# A minibinder against a MalT-like TPR protein

The starting design is a 69-residue helical minibinder that sits across helices and a connecting loop of its target, a MalT-like TPR region domain-containing protein from Candidatus Giovannonibacteria. All structures and binding effects here are computed rather than measured, and may be mistaken.

Target sequence: MCSGELLIHMRIRYAEGNYAEAYSAANLVIIRGNITSYGNALALAYKAEAYLALNLNESLWLFIFKWYEQAFQFAQLTIGPECRIRVLRSHARSLIKMRRPGALAAMREADKLVRENNLNELEYWF

Starting binder: QSFFNSGNGKYSAEEQELIKKQKDYFIKNYPDLSKEAVKAIRDAKTADELFDALGEAFKDNPFIQALLQ

Predicted structure:
């Protein structure tokens, strides 16, 4: 399965609620590293949200913050703001699930980028 | 912007809480870690230092390596 097909597989498994398969697919995208910066950023965001949906170990939530830091680094390498908007929205959802502050700030930054770039039709979900 | 990169090089109490929880998890759940690995984990002061310590301690563990990638 090529990396583009693996990204599609990841997104489908997440939408089906198969978070273990989505997590595994996200990890395969990341370890291969032969996908775009946009694809890598998405894979990291999906990895984080799938991990949280599995409700695994709160003692390991430091990894969630690591994955979003990496996702933002990849998003900064993409053309235009779309990737950064998607990572910000994903980060906000995860902060809410972890009951951590910063979700409102992340959503406000995403909304600002949408307004500044006339992207009012950009999807709010994955 | 990273949750952990908003300060002036000092780490928030919340970041230090998460670092401590992660140290305690690995030390408790992997009792066969070498003394050197445990020391590196305990001595880590930042998230990046802890990730580096875990990367070396678990270099042959693909499950833990997946968490670090």
């Amino acid at each position: 399965m090529c990396s583009g097909e693996l990204l599609i597989h990841m997104r489908i498994r997440y939408a089906e609620g198969n978070y273990a398969e989505a997590y595994s697919a996200a990890n395969l995208v990341i370890i291969r590293g032969n996908i775009t910066s946009y694809g890598n950023a998405l894979a990291l965001a999906y990895k984080a949200e799938a991990y949280l949906a599995l409700n695994l170990n709160e003692s390991l939530w430091l990894f969630i913050f690591k994955w979003y830091e990496q996702a933002f680094q990849f998003a900064q390498l993409t053309i235009g703001p779309e990737c950064r908007i998607r990572v910000l929205r994903s980060h906000a959802r995860s902060l809410i699930k972890m009951r951590r502050p910063g979700a409102l700030a992340a959503m406000r930054e995403a909304d600002k980028l949408v307004r500044e770039n006339n992207l009012n039709e950009l999807e709010y979900w994955f | 912007q990273s949750f952990f990169n908003s300060g002036n090089g000092k780490y928030s109490a919340e970041e230090q809480e998460l670092i401590k929880k992660q140290k305690d998890y690995f030390i408790k759940n992997y009792p066969d870690l070498s003394k050197e690995a445990v020391k590196a984990i305990r001595d880590a002061k930042t998230a990046d230092e802890l990730f580096d310590a875990l990367g070396e301690a678990f270099k042959d563990n693909p499950f833990i390596q997946a968490l670090l990638q």

The binder's helices 1 and 3 gather around the target's hydrophobic Leu60, Leu62 and Phe63. Its N-terminal loop covers target Phe65, its C-terminal end reaches target Lys47 and Trp67, and glutamates on helix 1 pair with target Arg100. Each step changes the template, meaning the best design so far, and is compared with it.

## The hydrophobic center and its borders

Q: In step 1, what does A47P/A66R do?

A: Predicted binding is weaker, so the starting design stays the template. Binder Pro47 keeps alanine's contact with target Leu62, while Arg66 retains a backbone hydrogen bond to target Lys47 and adds packing on Asn27. These contacts do not explain the loss, though proline may strain helix 3.

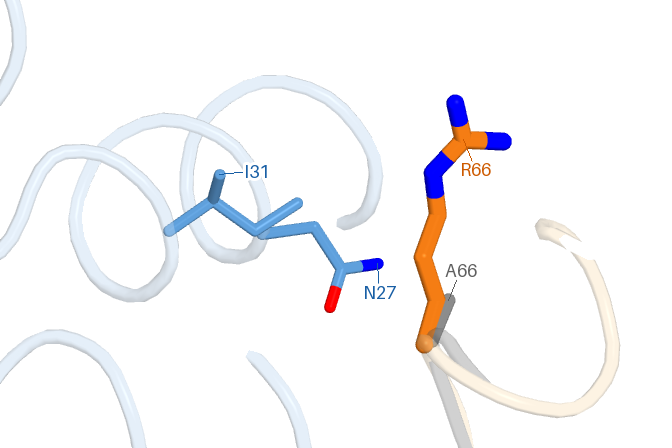
A66R near target Asn27 and Ile31, with the old side chain gray, the new one orange and target residues blue. The close-ups each come from a single predicted structure, whose polar contacts are dashed; the discussion ignores those that don't recur across predictions.

Q: How does E14R/F51M fare in step 2?

A: It makes predicted binding far weaker and is dropped. On binder helix 1, Arg14 turns a salt bridge with target Arg100 into a meeting of like charges, and Glu17 loses its bridge too. Binder Met51 still touches target Leu62, Phe63 and Lys66. Repulsion is a plausible cause, but losing the aromatic ring may also matter.

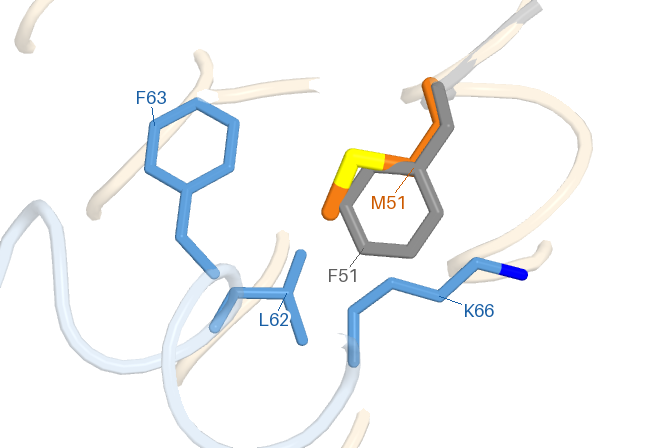
F51M beside target Leu62, Phe63 and Lys66.

Q: What comes of Y25S/A47W in step 3?

A: Predicted binding is much weaker, and the template stands. Binder Tyr25 normally lies on the target's loop at Ser59 and Leu60, and Ala47 against Leu62. The variant cannot be placed reliably, so its contacts are unknown. Serine may leave the loop uncovered, or tryptophan may crowd a space that fits alanine.

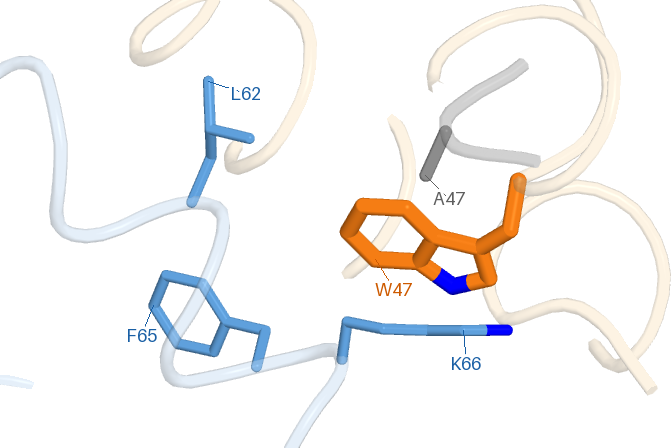
A47W with target Leu62, Phe65 and Lys66.

Q: Step 4 brings Y25T/F26I to helix 1. What happens?

A: The pair is discarded, with far weaker predicted binding. The template's neighboring rings cover target Ser59, Leu60 and Phe63, whereas the variant has no dependable pose. Both replacements are shorter and branch near the backbone, which could cost reach and helix stability.

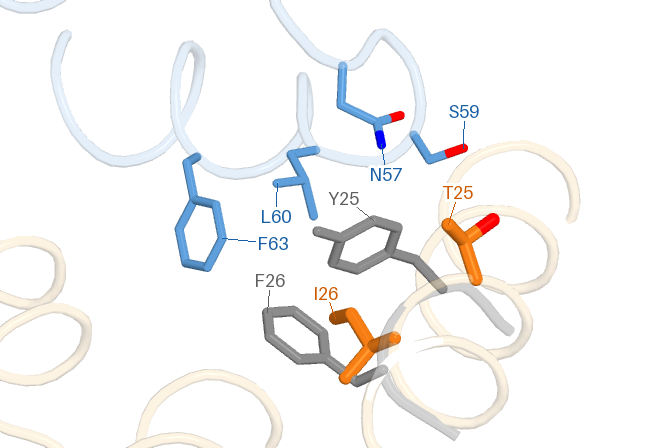
Y25T/F26I laid onto the template's pose, by target Asn57, Ser59, Leu60 and Phe63.

Q: And Y25M/F26T at the same positions, in step 5?

A: Again predicted binding is far weaker, and neither change is kept. The pose is too uncertain to show what replaces the packing on target Leu60 and Phe63. At least one of the two rings seems important, although neither is changed alone.

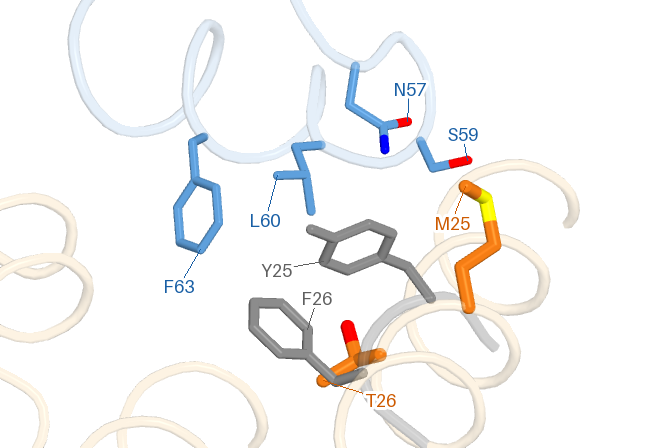
Y25M/F26T laid onto the template's pose, by target Asn57, Ser59, Leu60 and Phe63.

## The ends of the binder chain

Q: What is the effect of F4Y/Q69D in step 6?

A: Predicted binding weakens, leaving the template as it is. Binder Tyr4 stays on target Phe65 but trades Leu62 for His91. At the other end, Asp69 only grazes the target, giving up glutamine's packing on Ile31 and backbone hydrogen bonds to Lys47 and Trp67. Either end could be responsible.

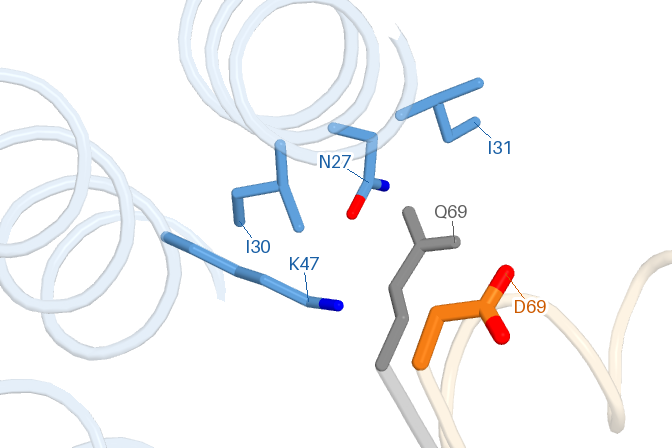
Q69D among target Asn27, Ile30, Ile31 and Lys47.

Q: Where does S2R/E49Q lead in step 7?

A: To stronger predicted binding, and both changes enter the template. Binder Ser2 has no lasting contact, but the longer, positive Arg2 packs against target Glu69 and forms a salt bridge with it. Binder Phe3 also gains contact with target His91. Position 49 on helix 3 stays off the interface, so the bridge is the likelier explanation, though removing a negative charge may contribute.

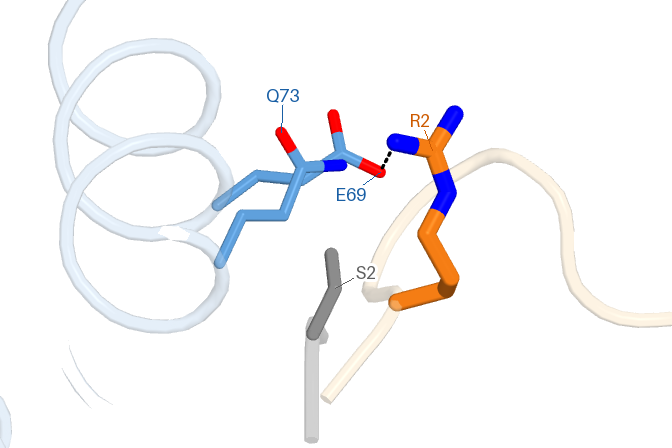
S2R near target Glu69 and Gln73.

## Around target Leu62, Phe63 and Phe65

Q: What does Q22I/L50F do in step 8?

A: Predicted binding becomes far weaker, and the pair is set aside. In the template, Gln22 on helix 1 rests on target Leu62 and Phe63, while Leu50 on helix 3 scarcely reaches Leu62. No trustworthy pose emerges for the variant. Isoleucine may fit poorly, or phenylalanine may disturb the binder's own packing.

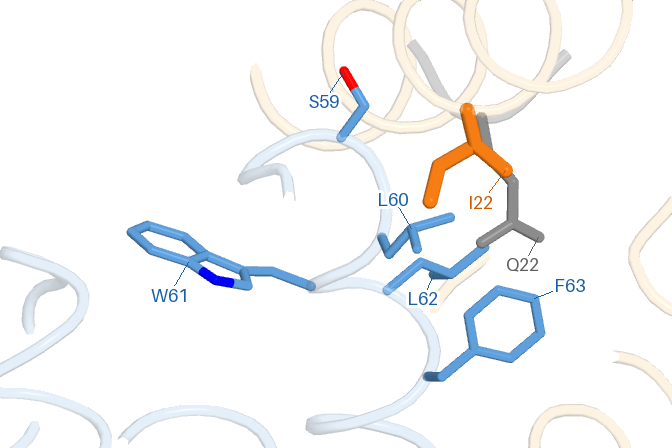
Q22I beside target Ser59, Leu60, Trp61, Leu62 and Phe63.

Q: How about A47L/L68F in step 9?

A: Much weaker predicted binding rules it out. Binder Ala47 ordinarily meets target Leu62, and Leu68 on helix 4 contacts Phe63 while its backbone hydrogen-bonds to Lys66. The variant's placement is uncertain, but both replacements are larger, suggesting that at least one site lacks room.

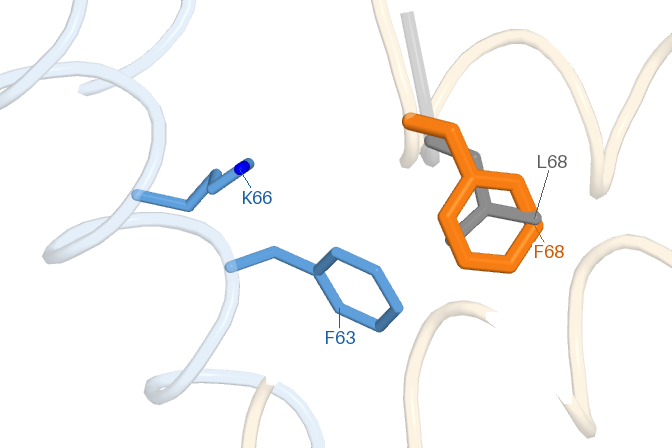
L68F next to target Phe63 and Lys66.

Q: Step 10 makes F3L/L50I. With what result?

A: Predicted binding is far weaker, so the template is retained. Binder Phe3 spans target Phe65, Tyr68, Phe72 and His91, whereas Leu3 reaches only Phe65. Binder Gln69 also loses its backbone bond to target Lys47. Ile50 remains as marginal to the interface as leucine, yet it could upset helix 3, so the loss cannot be pinned on position 3.

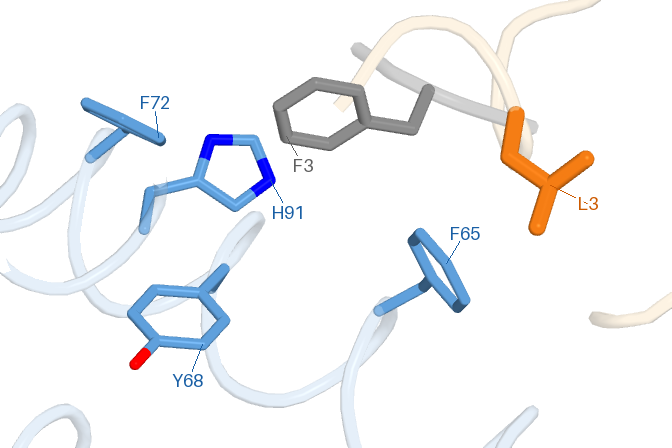
F3L with target Phe65, Tyr68, Phe72 and His91.

Q: What follows from F51Y/L67R in step 11?

A: The variant has far weaker predicted binding and goes no further. In the template, Phe51 lies against target Leu62, Phe63 and Lys66, and Leu67 against Tyr51, Phe63 and Trp67. The new contacts cannot be read with confidence, but burying a hydroxyl or a charge on these largely nonpolar surfaces is probably costly.

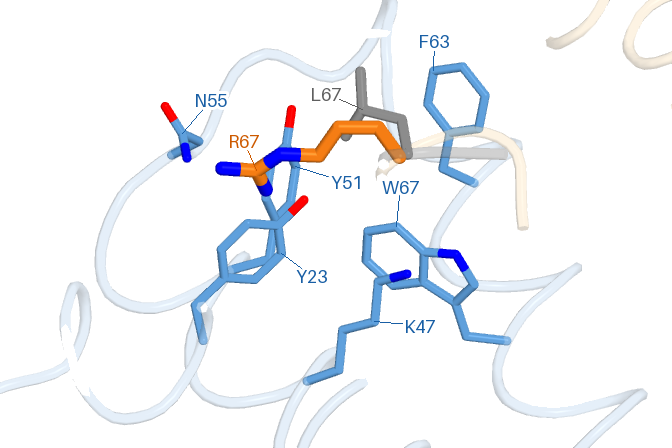
L67R laid onto the template's pose, near target Lys47, Tyr51, Phe63 and Trp67.

Q: What does F4L/N5H do in step 12?

A: Predicted binding is about the same, and the template stays. In the binder's N-terminal loop, Leu4 keeps target Phe65 and exchanges Leu62 for Lys66. His5 packs against and hydrogen-bonds to target Glu69, where asparagine has no steady partner. Gains and losses may cancel, or both may be small.

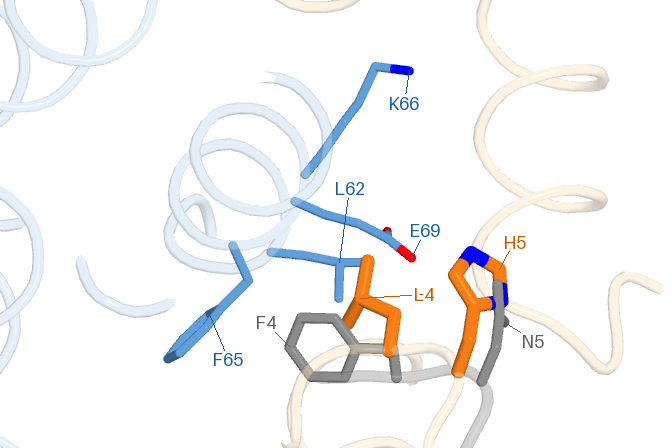
F4L/N5H by target Leu62, Phe65, Lys66 and Glu69.

Q: How does K10E/L67A turn out in step 13?

A: It weakens predicted binding and is not kept. Binder Ala67 retains target Phe63 and the backbone bond to Trp67, but loses leucine's packing on Tyr51 and Trp67. Binder Gln69's bond to target Lys47 also goes. Position 10 on helix 1 makes no steady contact either way, which points to the shortened side chain at 67.

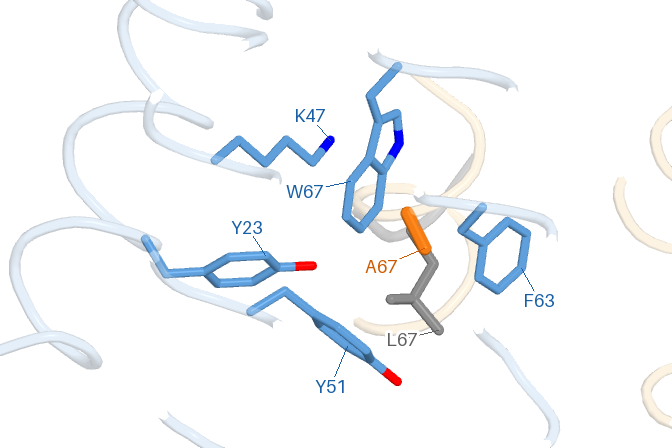
L67A among target Tyr23, Lys47, Tyr51, Phe63 and Trp67.

Q: What happens with Q22V/I64V in step 14?

A: Predicted binding is stronger, and this pair joins S2R/E49Q in the template. Binder Val22 keeps glutamine's contacts with target Leu62 and Phe63 and adds Leu60. Position 64 on helix 4 remains away from the target. A compact nonpolar residue plausibly suits this hydrophobic patch, though valine's effect is not isolated. The contrast with step 8 could reflect isoleucine's extra bulk or the accompanying L50F.

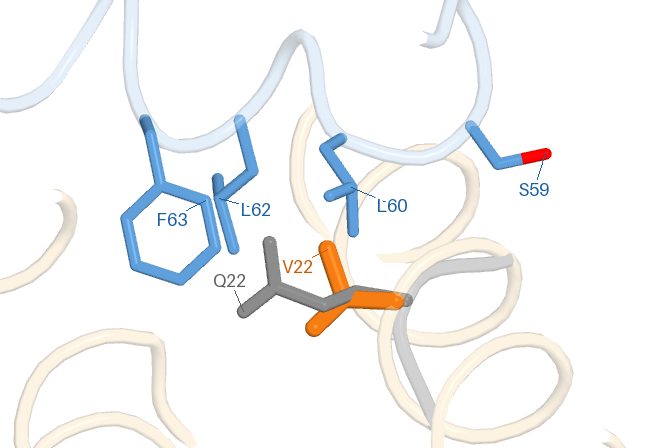
Q22V beside target Ser59, Leu60, Leu62 and Phe63.

## Helix 4 and the edges of the interface

Q: What comes of A66G/Q69L in step 15?

A: Predicted binding is essentially unchanged, so neither is adopted. Binder Gly66 preserves the hydrogen bond to target Lys47, which needs only backbone. Gln69 touches just target Ile31 in this template, and Leu69 extends that packing to Asn27 without evident benefit to the pair.

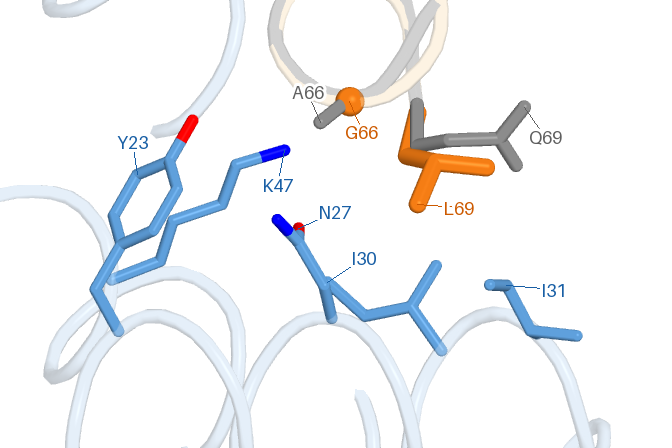
A66G/Q69L near target Tyr23, Asn27, Ile30, Ile31 and Lys47.

Q: Step 16 puts A66L/L67F on helix 4. How does it fare?

A: Predicted binding is weaker, and the template holds. Binder Leu66 adds packing on target Asn27 and Ile31, Phe67 adds Leu60, and both keep their backbone bonds. Binder Tyr25, however, loses target Ser59. The extra bulk may shift the binder, since the added contacts alone do not explain a decline.

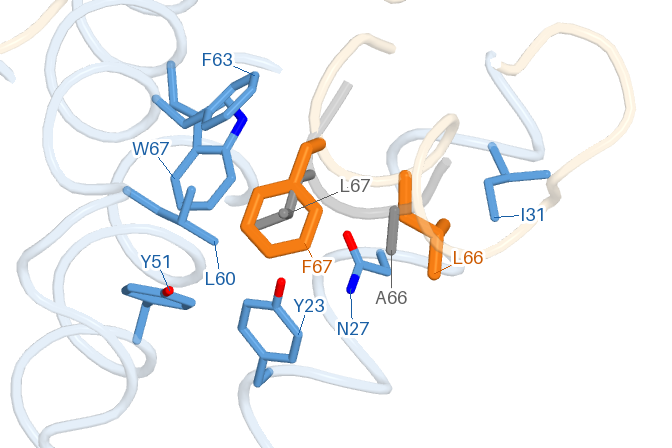
A66L/L67F with target Asn27, Ile31, Tyr51, Leu60, Phe63 and Trp67.

Q: What is the effect of L18E/Q69L in step 17?

A: Predicted binding stays level, and the changes are left behind. On binder helix 1, Glu18 keeps target Leu62 and Phe65, loses Trp61 and forms a salt bridge with Arg100. Binder Glu17 loses its own bridge to that arginine, so the pairing may simply move. Leu69 again adds target Asn27.

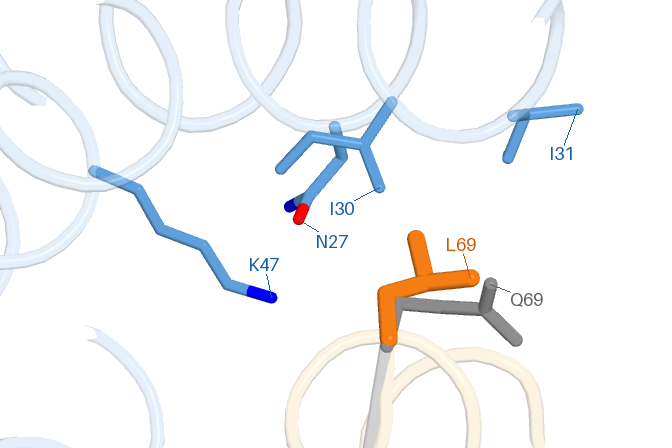
Q69L among target Asn27, Ile30, Ile31 and Lys47.

Q: What does R2M/F3I do in step 18?

A: Predicted binding hardly moves, and the template remains. Binder Met2 gives up the salt bridge with target Glu69, and Ile3 loses phenylalanine's packing on Phe65 and Glu69. Neither finds a lasting contact. This tolerance is unexplained, and it cautions against attributing steps 7 and 10 wholly to these positions.

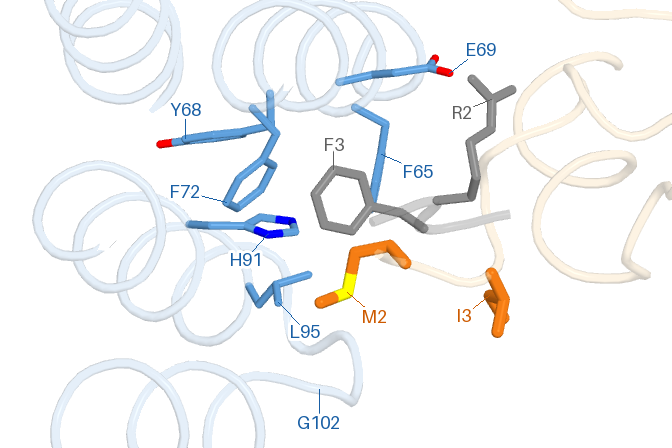
R2M/F3I near target Phe65, Tyr68, Glu69, Phe72 and His91.

## The whole interface

The best design carries S2R/Q22V/E49Q/I64V, with a confidently modelled interface and stronger predicted binding than the start.

Final binder: QRFFNSGNGKYSAEEQELIKKVKDYFIKNYPDLSKEAVKAIRDAKTADQLFDALGEAFKDNPFVQALLQ

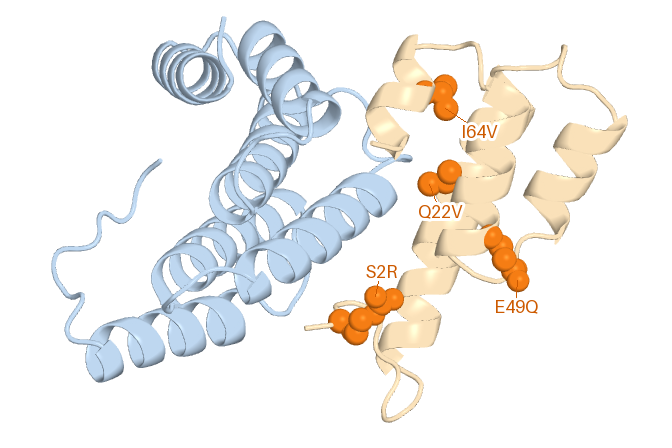
The final complex, with the target pale blue, the binder pale orange and side chains that differ from the start as orange spheres.

The predictions favor close-fitting nonpolar cover for target Leu60, Leu62 and Phe63. On the binder, that means compact Val22, aromatic Tyr25, Phe26 and Phe51, small Ala47, and Leu68. Binder Leu67 suits the aromatic surface of target Tyr51, Phe63 and Trp67, supported by backbone hydrogen bonds from helix 4. At the edges, the favored designs keep an acidic residue near target Arg100. Binder Arg2 complements target Glu69 but appears dispensable, and binder positions 2 to 5, 18, 66 and 69 tolerate some replacements.

The predictions disfavor removing the rings at binder positions 25 and 26, putting proline or bulk at 47, replacing Leu50 or Leu67, and adding positive charge beside target Arg100. Because every step pairs two changes, each of these preferences remains an inference.